Changing an antibody's interface with a GCN5-related N-acetyltransferase

The starting design is an antibody Fv whose heavy chain (HC) and light chain (LC) sit together over a patch of helices and loops on a GCN5-related N-acetyltransferase.

Target: MTDFQWVEKLAPEQYSEFHEFYSKEWWTSERTLDDVTHMLAHCDLLLFCLDAESRIAGFARVLTDFTFKAMVFDVIVSEKHRGQGLGQALVERILNQEKLKRVKSFELYCPERLVPFYEKLGFVKGTSSLLFNQR

Starting design: VH: QVQLVQSGAEVKKPGASVKVSCKASGYTFTKRNIHWVRQAPGQGLEWMGYIDGYSGYTKYHQNFKDRVTMTRDTSISTAYMELSRLRSDDTAVYYCARYLLLGGIPIGFGYWGQGTTVTVSS VL: DIVMSQSPSSLSASVGDRVTITCKSSQSLYSYRIDNAILAWYQQKPGKSPKLLIYWASNRASGVPDRFSGSGSGTDFTLTISSLQPEDFATYYCQQFLRGRTFGQGTKLEIK

Modelled complex:
């Protein structure tokens, strides 16, 4: 029952495996290995879930000032491991991180259908608009 | 502005190979994947695979993985698709294409080469 | 692979007509990430490369005239041209990219 391992860092030899895992989602599918590697080097907190074979099963990343806000991005669970509560576990572990204890607000984007799921974790639906400047 | 310019038409015999080039301009070549899509006469579009412009990592559709090789030359911003052991049903127009992104998320193939006609006849 | 089926295979219509082209997928194309379907529509004129018209089922790509609209959800999608123009003579393709990338077989629109 304790066959998942939680880590905040990958060994360099795991980067290709991570890219394969990460790019299977339709919204990440055009992100290159170079860009993904750069992203991993510049996130304030990374969280990986490894299965019993030390294969990547889940991921989330955080951008934060460690004081006022933390943005949670890319909550991803491998298709093989879906339905086991790993998505909730990823978010809960982020919310309870000791290094984030000063953060006043945890924020994320989700579709309307998932609002009830995040409300059970203490999130409240906001009213702000999301604007883009595409480069 | 983004442009994908492909090599010219090819006529090949069954059993031969063909290598189509796709020269990219108007963006940083190594920051994007290049996809290959073909269209047989009177038929629809068929995705073949892609190559990462920087790393050279490839992903091929299962129908082509035994016969297709995709490469690139970053010094001239050019992607290549080589199809070996050609058959008459490989006669098609071959396109290179690049996704349009919105906020880093794909929305569809927004940039296409002009197409390269490959005719395989015995 | 997710199979994409279009209907009709071809149709003829007059300038000014409202035209509807349908596309059906073998599996749901819904993604909670955008609360919509991962589906695109393309226009291809004879001898030319495809042109992106609609993305995420219902969003017009930049520069696409307002007469083009996309709708649908789950497995059933439509492309509508509200007032057909002479330049709309083309073949239209739907494409999913939720899992892999597959195109419909196309719908040829001929103008009377």
């Amino acid at each position: 029952m304790t066959d998942f391992q939680w880590v905040e860092k990958l060994a360099p030899e795991q980067y290709s495996e991570f890219h394969e895992f990460y790019s299977k989602e339709w919204w990440t599918s055009e992100r290159t290995l170079d860009d993904v590697t750069h992203m991993l080097a510049h996130c304030d907190l990374l969280l990986f879930c490894l299965d019993a074979e030390s294969r990547i099963a889940g991921f989330a990343r955080v951008l934060t000032d460690f004081t006022f806000k933390a943005m949670v991005f890319d909550v991803i669970v491998s298709e093989k491991h879906r339905g086991q509560g790993l998505g909730q576990a990823l978010v809960e572990r982020i919310l309870n991180q000791e290094k984030l204890k000063r953060v006043k607000s945890f924020e994320l984007y989700c579709p309307e259908r998932l609002v009830p799921f995040y409300e059970k974790l203490g999130f409240v639906k906001g009213t702000s608009s999301l604007l883009f400047n595409q480069r | 502005q983004v442009q994908l310019v492909q090599s010219g038409a090819e006529v090949k015999k069954p059993g031969a190979s063909v290598k189509v080039s796709c020269k990219a301009s108007g963006y940083t070549f190594t920051k994007r994947n290049i996809h290959w899509v073909r269209q047989a006469p009177g038929q629809g579009l068929e995705w073949m695979g892609y190559i990462d412009g920087y790393s050279g990592y490839t992903k091929y559709h299962q129908n082509f993985k035994d016969r297709v090789t995709m490469t690139r030359d970053t010094s001239i911003s050019t992607a290549y698709m080589e199809l070996s052991r050609l058959r008459s049903d490989d006669t098609a127009v071959y396109y290179c294409a690049r996704y349009l992104l919105l906020g880093g998320i794909p929305i569809g193939f927004g940039y296409w080469g002009q197409g390269t006609t490959v005719t395989v006849s015995s | 692979d997710i199979v994409m089926s279009q209907s009709p295979s071809s149709l003829s219509a007059s300038v000014g007509d409202r035209v509807t082209i349908t596309c059906k997928s073998s599996q749901s194309l819904y993604s909670y990430r955008i609360d919509n379907a991962i589906l695109a529509w393309y226009q291809q004129k004879p001898g030319k490369s495809p042109k992106l018209l609609i993305y995420w089922a219902s969003n017009r790509a930049s520069g696409v005239p307002d007469r083009f609209s996309g709708s649908g959800s789950g497995t059933d999608f439509t492309l509508t041209i509200s007032s057909l123009q002479p330049e709309d003579f083309a073949t239209y393709y739907c494409q999913q990219f939720l899992r892999g990338r597959t195109f419909g077989q196309g719908t040829k629109l001929e103008i009377k």

Numbering is sequential along each chain. Binder residues carry HC or LC, and all others belong to the target. The light chain surrounds target W26, HC I105 and HC P106 lie against W26 and W27, and E30 receives hydrogen bonds from HC N33 and HC H35 and a salt bridge from LC R101.

All structures and binding outcomes here are computed, not observed. Each design alters the parent sequence, the best so far, and replaces it only by improving on it.

1. HC Y99F/LC R33Q changes a tyrosine resting on E30 and an arginine lying against W26 and W27. What is the net effect on binding? Prediction: no net effect. Both replacements keep those contacts, suggesting that neither the hydroxyl nor the positive charge is essential.

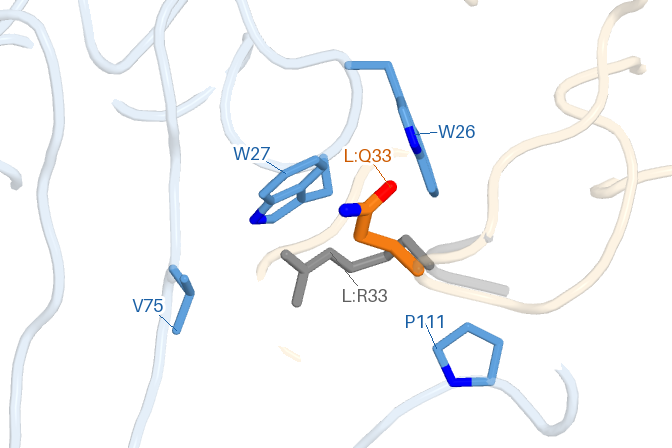
LC R33Q near target W26 and W27, with the old side chain gray, the new one orange and target residues blue. Here and below, any dashes link polar atoms that lie close in one sampled model; a bond that most other predictions lack is treated as absent in the text.

2. HC N33S/HC I105V shortens a hydrogen-bond partner of E30 and a side chain touching W26 and W27. Could this cost the binder some grip? Prediction: yes, the grip loosens. Valine still meets both tryptophans, but serine hardly reaches E30, and HC D52 loses its bond to the L33 backbone. The lost hydrogen bonds may be responsible, though neither change is tested alone.

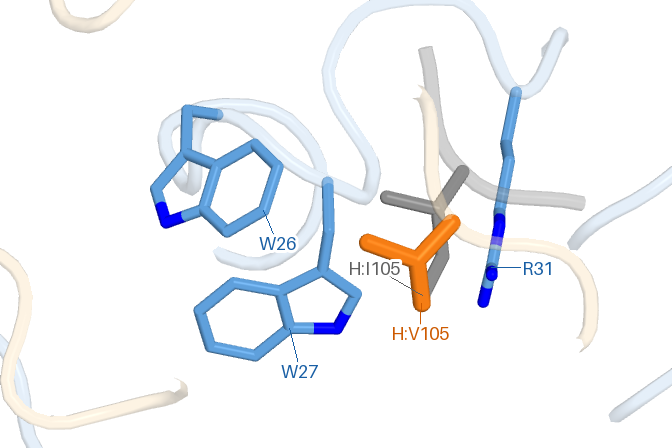
HC I105V with target W26, W27 and R31.

3. LC R33G/LC L98A trims two side chains that touch W26, the arginine also meeting W27. Is this a stronger or a weaker candidate? Prediction: neither, it seems equivalent. Both positions largely let go, while LC S31 gains a backbone hydrogen bond to R113 and LC Y30 loses its bond there. The other residues around W26 may suffice.

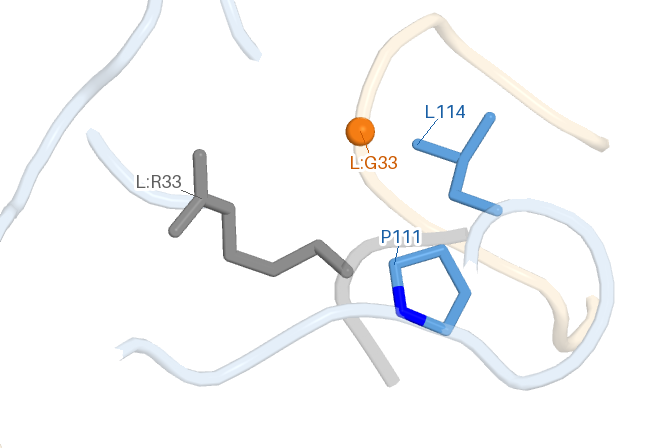
LC R33G near target P111 and L114, with the old binder overlaid on the new pose.

4. HC Y99R/LC Y30D replaces one tyrosine against E30 and another hydrogen-bonded to R113. Where does it land relative to the parent sequence? Prediction: above it, so both changes carry forward. The arginine adds a salt bridge to E30. The aspartate makes no lasting contact, but the LC S31 backbone bonds to R113. Charge pairing plausibly helps, although its contribution is not isolated.

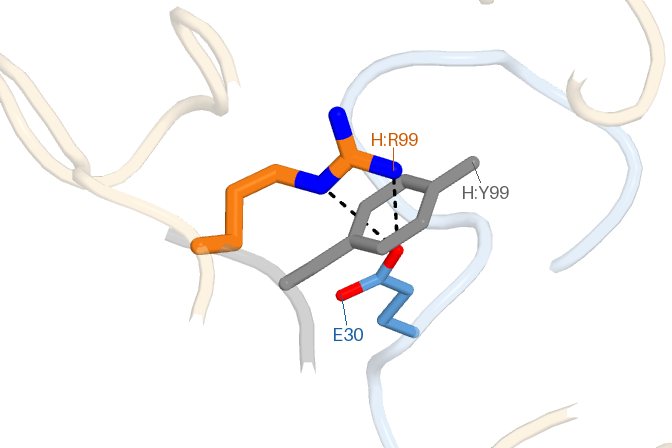
HC Y99R with target E30.

5. HC Y54F/HC S55G/LC S31R/LC R33A alters two heavy-chain residues near D34, a serine bonded to W26 and R113, and the arginine against both tryptophans. What happens to target engagement? Prediction: probably far weaker engagement. No reliable bound arrangement emerges, so contacts cannot explain the loss. One possibility is that arginine is too bulky for the LC S31 site.

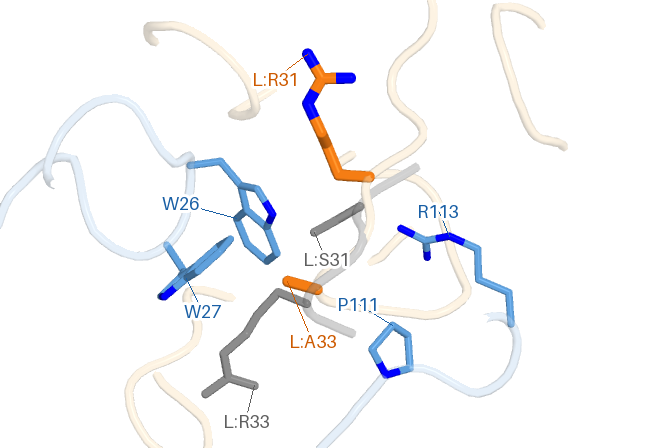
LC S31R/LC R33A with target W26, W27, P111 and R113.

6. HC Y54F/LC R33Q changes the tyrosine on D34 and the arginine on W26 and W27. Is the effect on affinity enhancing, neutral or detrimental? Prediction: detrimental. Both replacements keep their partners, while LC Y32 shifts its packing from E25 to L114. Design 1 tolerates LC R33Q, which casts suspicion on HC Y54F, but the backgrounds differ and the contacts offer no clear cause.

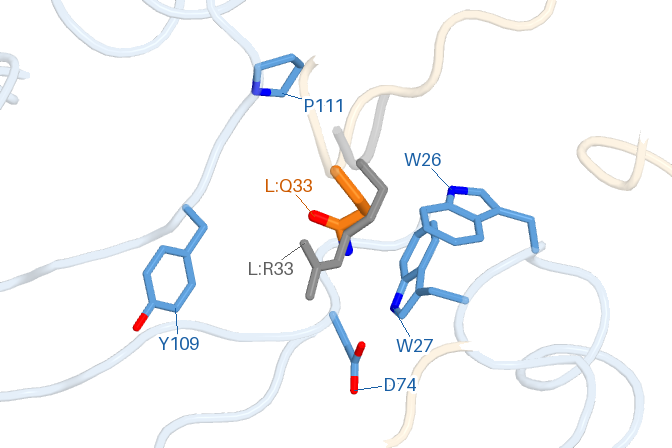
LC R33Q with target W26, W27, Y109 and P111.

7. HC K31S/LC I38V replaces a lysine with no stable target contact and an isoleucine touching W26. What is the net effect on binding? Prediction: a net gain, and both changes join the parent sequence. Valine still touches W26 and serine stays free. HC N33 gains a hydrogen bond to E30, as does the HC L101 backbone to Q134, so the benefit may come indirectly from loops settling differently.

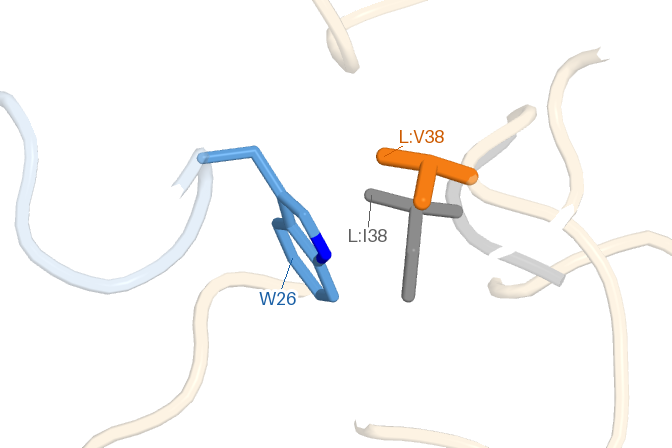
LC I38V with target W26.

8. HC Y50Q/LC Y32R/LC I34E/LC D35H changes a tyrosine on E30 and three loop residues that together contact E25, W26, R82 and P111 through R113. Could this weaken the binder's hold? Prediction: yes, greatly. All four replacements merely graze the target. Changing three charges in one short loop may disrupt its packing and hydrogen bonds, though no single change can be blamed.

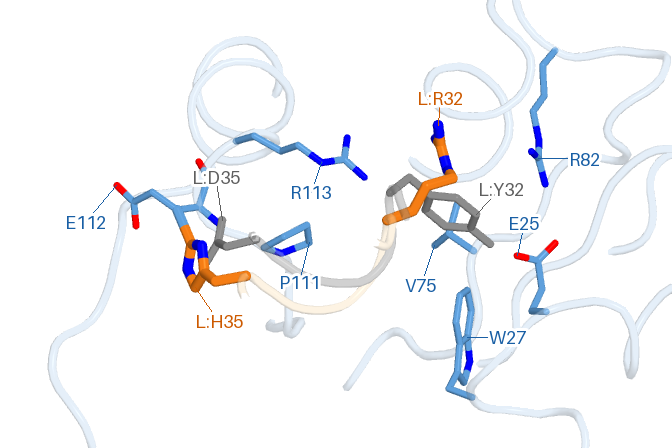
LC Y32R/LC D35H with target E25, R82, P111, E112 and R113.

9. HC H35N/LC W56K replaces a histidine bonded to E30 and a tryptophan against W26. Is this a stronger or a weaker candidate? Prediction: much weaker, it seems. The complex has no dependable structure to inspect. Disturbing the partners of E30 and W26 together may be more than the interface can absorb.

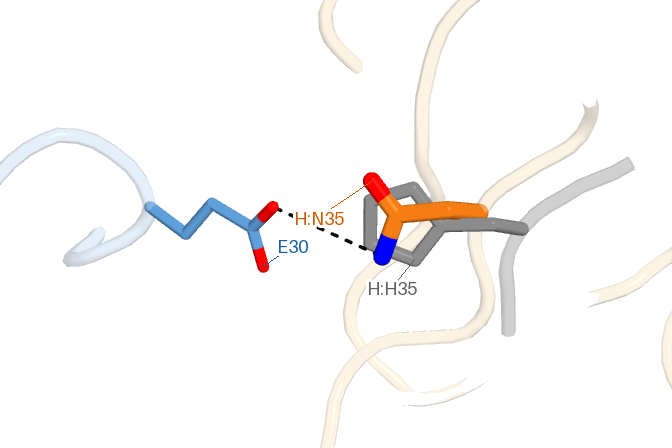
HC H35N with target E30.

10. HC Y50E/HC D52S/HC R98Y/LC W56F alters, respectively, a contact with E30, a like-charge approach to D35, a bond to the R135 backbone and a contact with W26. How does it compare with the parent sequence? Prediction: on par. Phenylalanine keeps the W26 contact, the new serine and tyrosine hold nothing steadily, and glutamate sits near the negative E30. Relieving one repulsion while creating another may roughly cancel out.

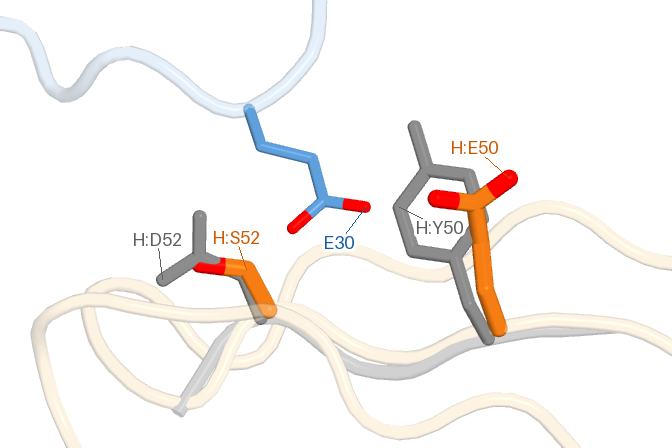
HC Y50E/HC D52S near target E30, with the old binder overlaid on the new pose.

11. LC Y32L/LC F97T removes two aromatic residues, one bonded to E25 and touching R82, the other against W26. What follows for target engagement? Prediction: probably weaker engagement. Leucine leans on R113 instead, threonine scarcely reaches W26, and HC L101 loses its backbone bond to Q134. Thinner packing around W26 may contribute.

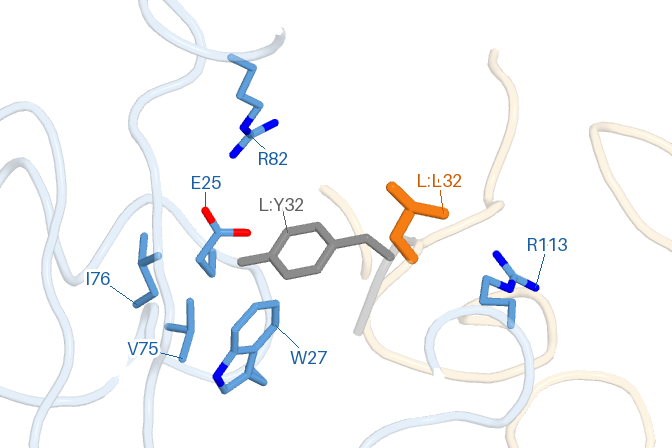
LC Y32L with target E25, R82 and R113.

12. HC G26P/LC S31K changes a glycine without lasting target contact and the serine bonded to W26 and R113. Is the effect on affinity enhancing, neutral or detrimental? Prediction: strongly detrimental. Lysine keeps the W26 packing and the backbone bond to R113 but loses the W26 hydrogen bond, and LC F97 slips off W26. With design 5, this suggests long cationic side chains fit poorly here, although proline could also distort the heavy chain.

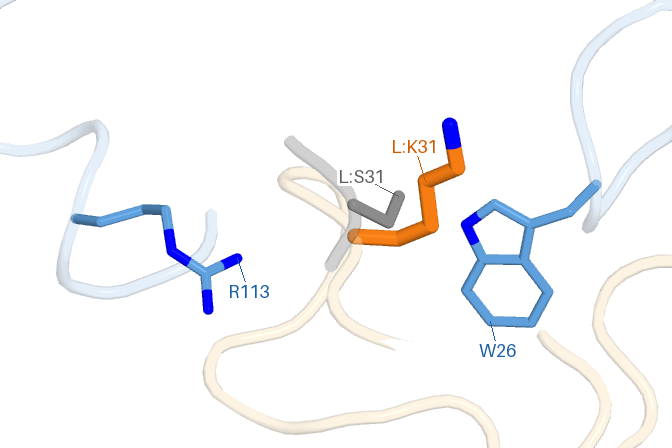
LC S31K with target W26 and R113.

13. HC L100Q/LC W56V replaces a leucine that only brushes Q134 and the tryptophan against W26. What is the net effect on binding? Prediction: a large net loss. Glutamine remains peripheral, valine fails to hold W26, and the heavy chain loses contacts with E30 and Q134. Since design 10 tolerates LC W56F, this position probably needs an aromatic ring to reach W26.

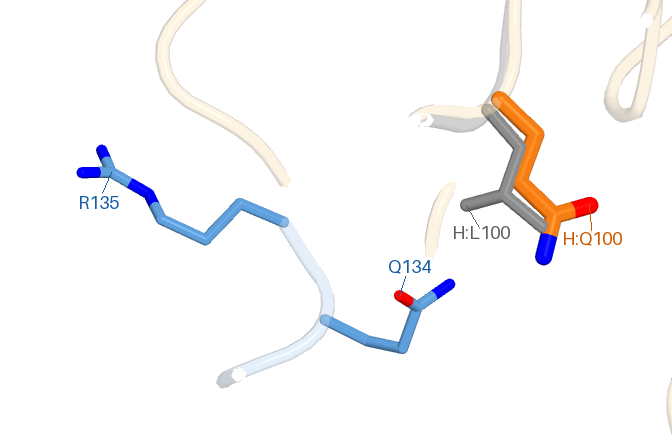
HC L100Q with target Q134 and R135.

14. HC R32H/HC R99F/HC I105M/LC Y32D changes, in order, an arginine with no steady partner, another salt-bridged to E30, the isoleucine on both tryptophans and the tyrosine on E25 and R82. Could this cost some grip? Prediction: no, the grip tightens, and all four changes carry forward. Histidine grazes T32, phenylalanine rests on E30, methionine meets both tryptophans, and aspartate touches L114 while near the like-charged E25. HC N33 and HC D52 gain bonds to the S29 and L33 backbones. Better heavy-chain seating may outweigh the lost salt bridge, but the changes cannot be separated.

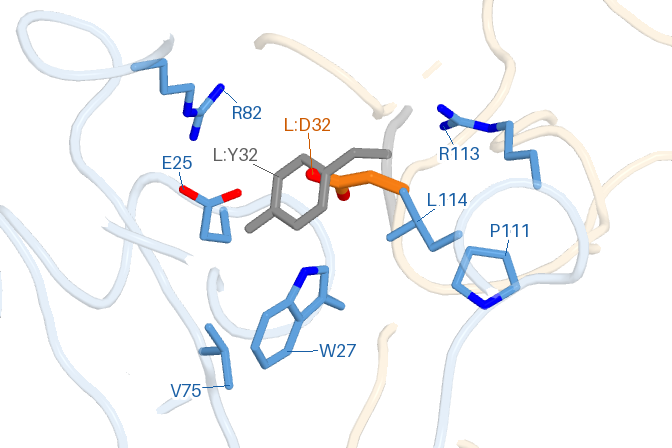
LC Y32D with target E25, R82, R113 and L114.

15. HC Y57L/LC R99K changes a tyrosine that skims E20 and an arginine salt-bridged to E79 but close to the positive R82. Is this a stronger or a weaker candidate? Prediction: neither, it seems equivalent. Leucine makes no stable contact and lysine hardly reaches E79. Losing an attraction and a repulsion together may leave the balance unchanged.

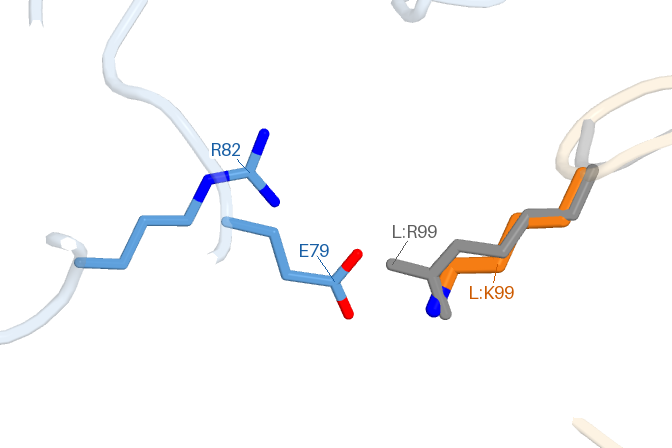
LC R99K with target E79 and R82.

The best overall is design 14, predicted to bind far better than the start. It carries HC K31S/HC R32H/HC Y99F/HC I105M and LC Y30D/LC Y32D/LC I38V.

Final design: VH: QVQLVQSGAEVKKPGASVKVSCKASGYTFTSHNIHWVRQAPGQGLEWMGYIDGYSGYTKYHQNFKDRVTMTRDTSISTAYMELSRLRSDDTAVYYCARFLLLGGMPIGFGYWGQGTTVTVSS VL: DIVMSQSPSSLSASVGDRVTITCKSSQSLDSDRIDNAVLAWYQQKPGKSPKLLIYWASNRASGVPDRFSGSGSGTDFTLTISSLQPEDFATYYCQQFLRGRTFGQGTKLEIK

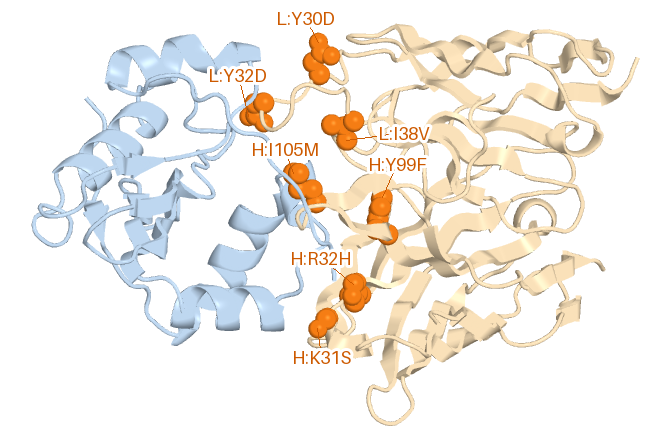
The final complex, with the target pale blue, the binder pale orange and side chains that differ from the start as orange spheres.

The predictions favor a binder that encloses target W26 and supplies polar partners to E30. Around W26, that means aromatic rings at LC 56 and probably LC 97, a small hydrogen-bonding serine at LC 31, and hydrophobic side chains at LC 38, HC 105 and HC 106. Around E30, they favor keeping HC N33, HC H35 and LC R101, with a large side chain at HC 99 that need not be charged. Hydrogen bonds involving the backbone, at target S29, R31, L33, E112, R113 and Q134, extend the interface.

LC 33 and LC 98 can tolerate trimming, and LC 32 need not be aromatic. Although every change is tested in combination, the predictions argue against long positive side chains at LC 31, nonaromatic ones at LC 56, shortening the hydrogen-bond partners of E30, and changing several charges at once between LC 32 and LC 35.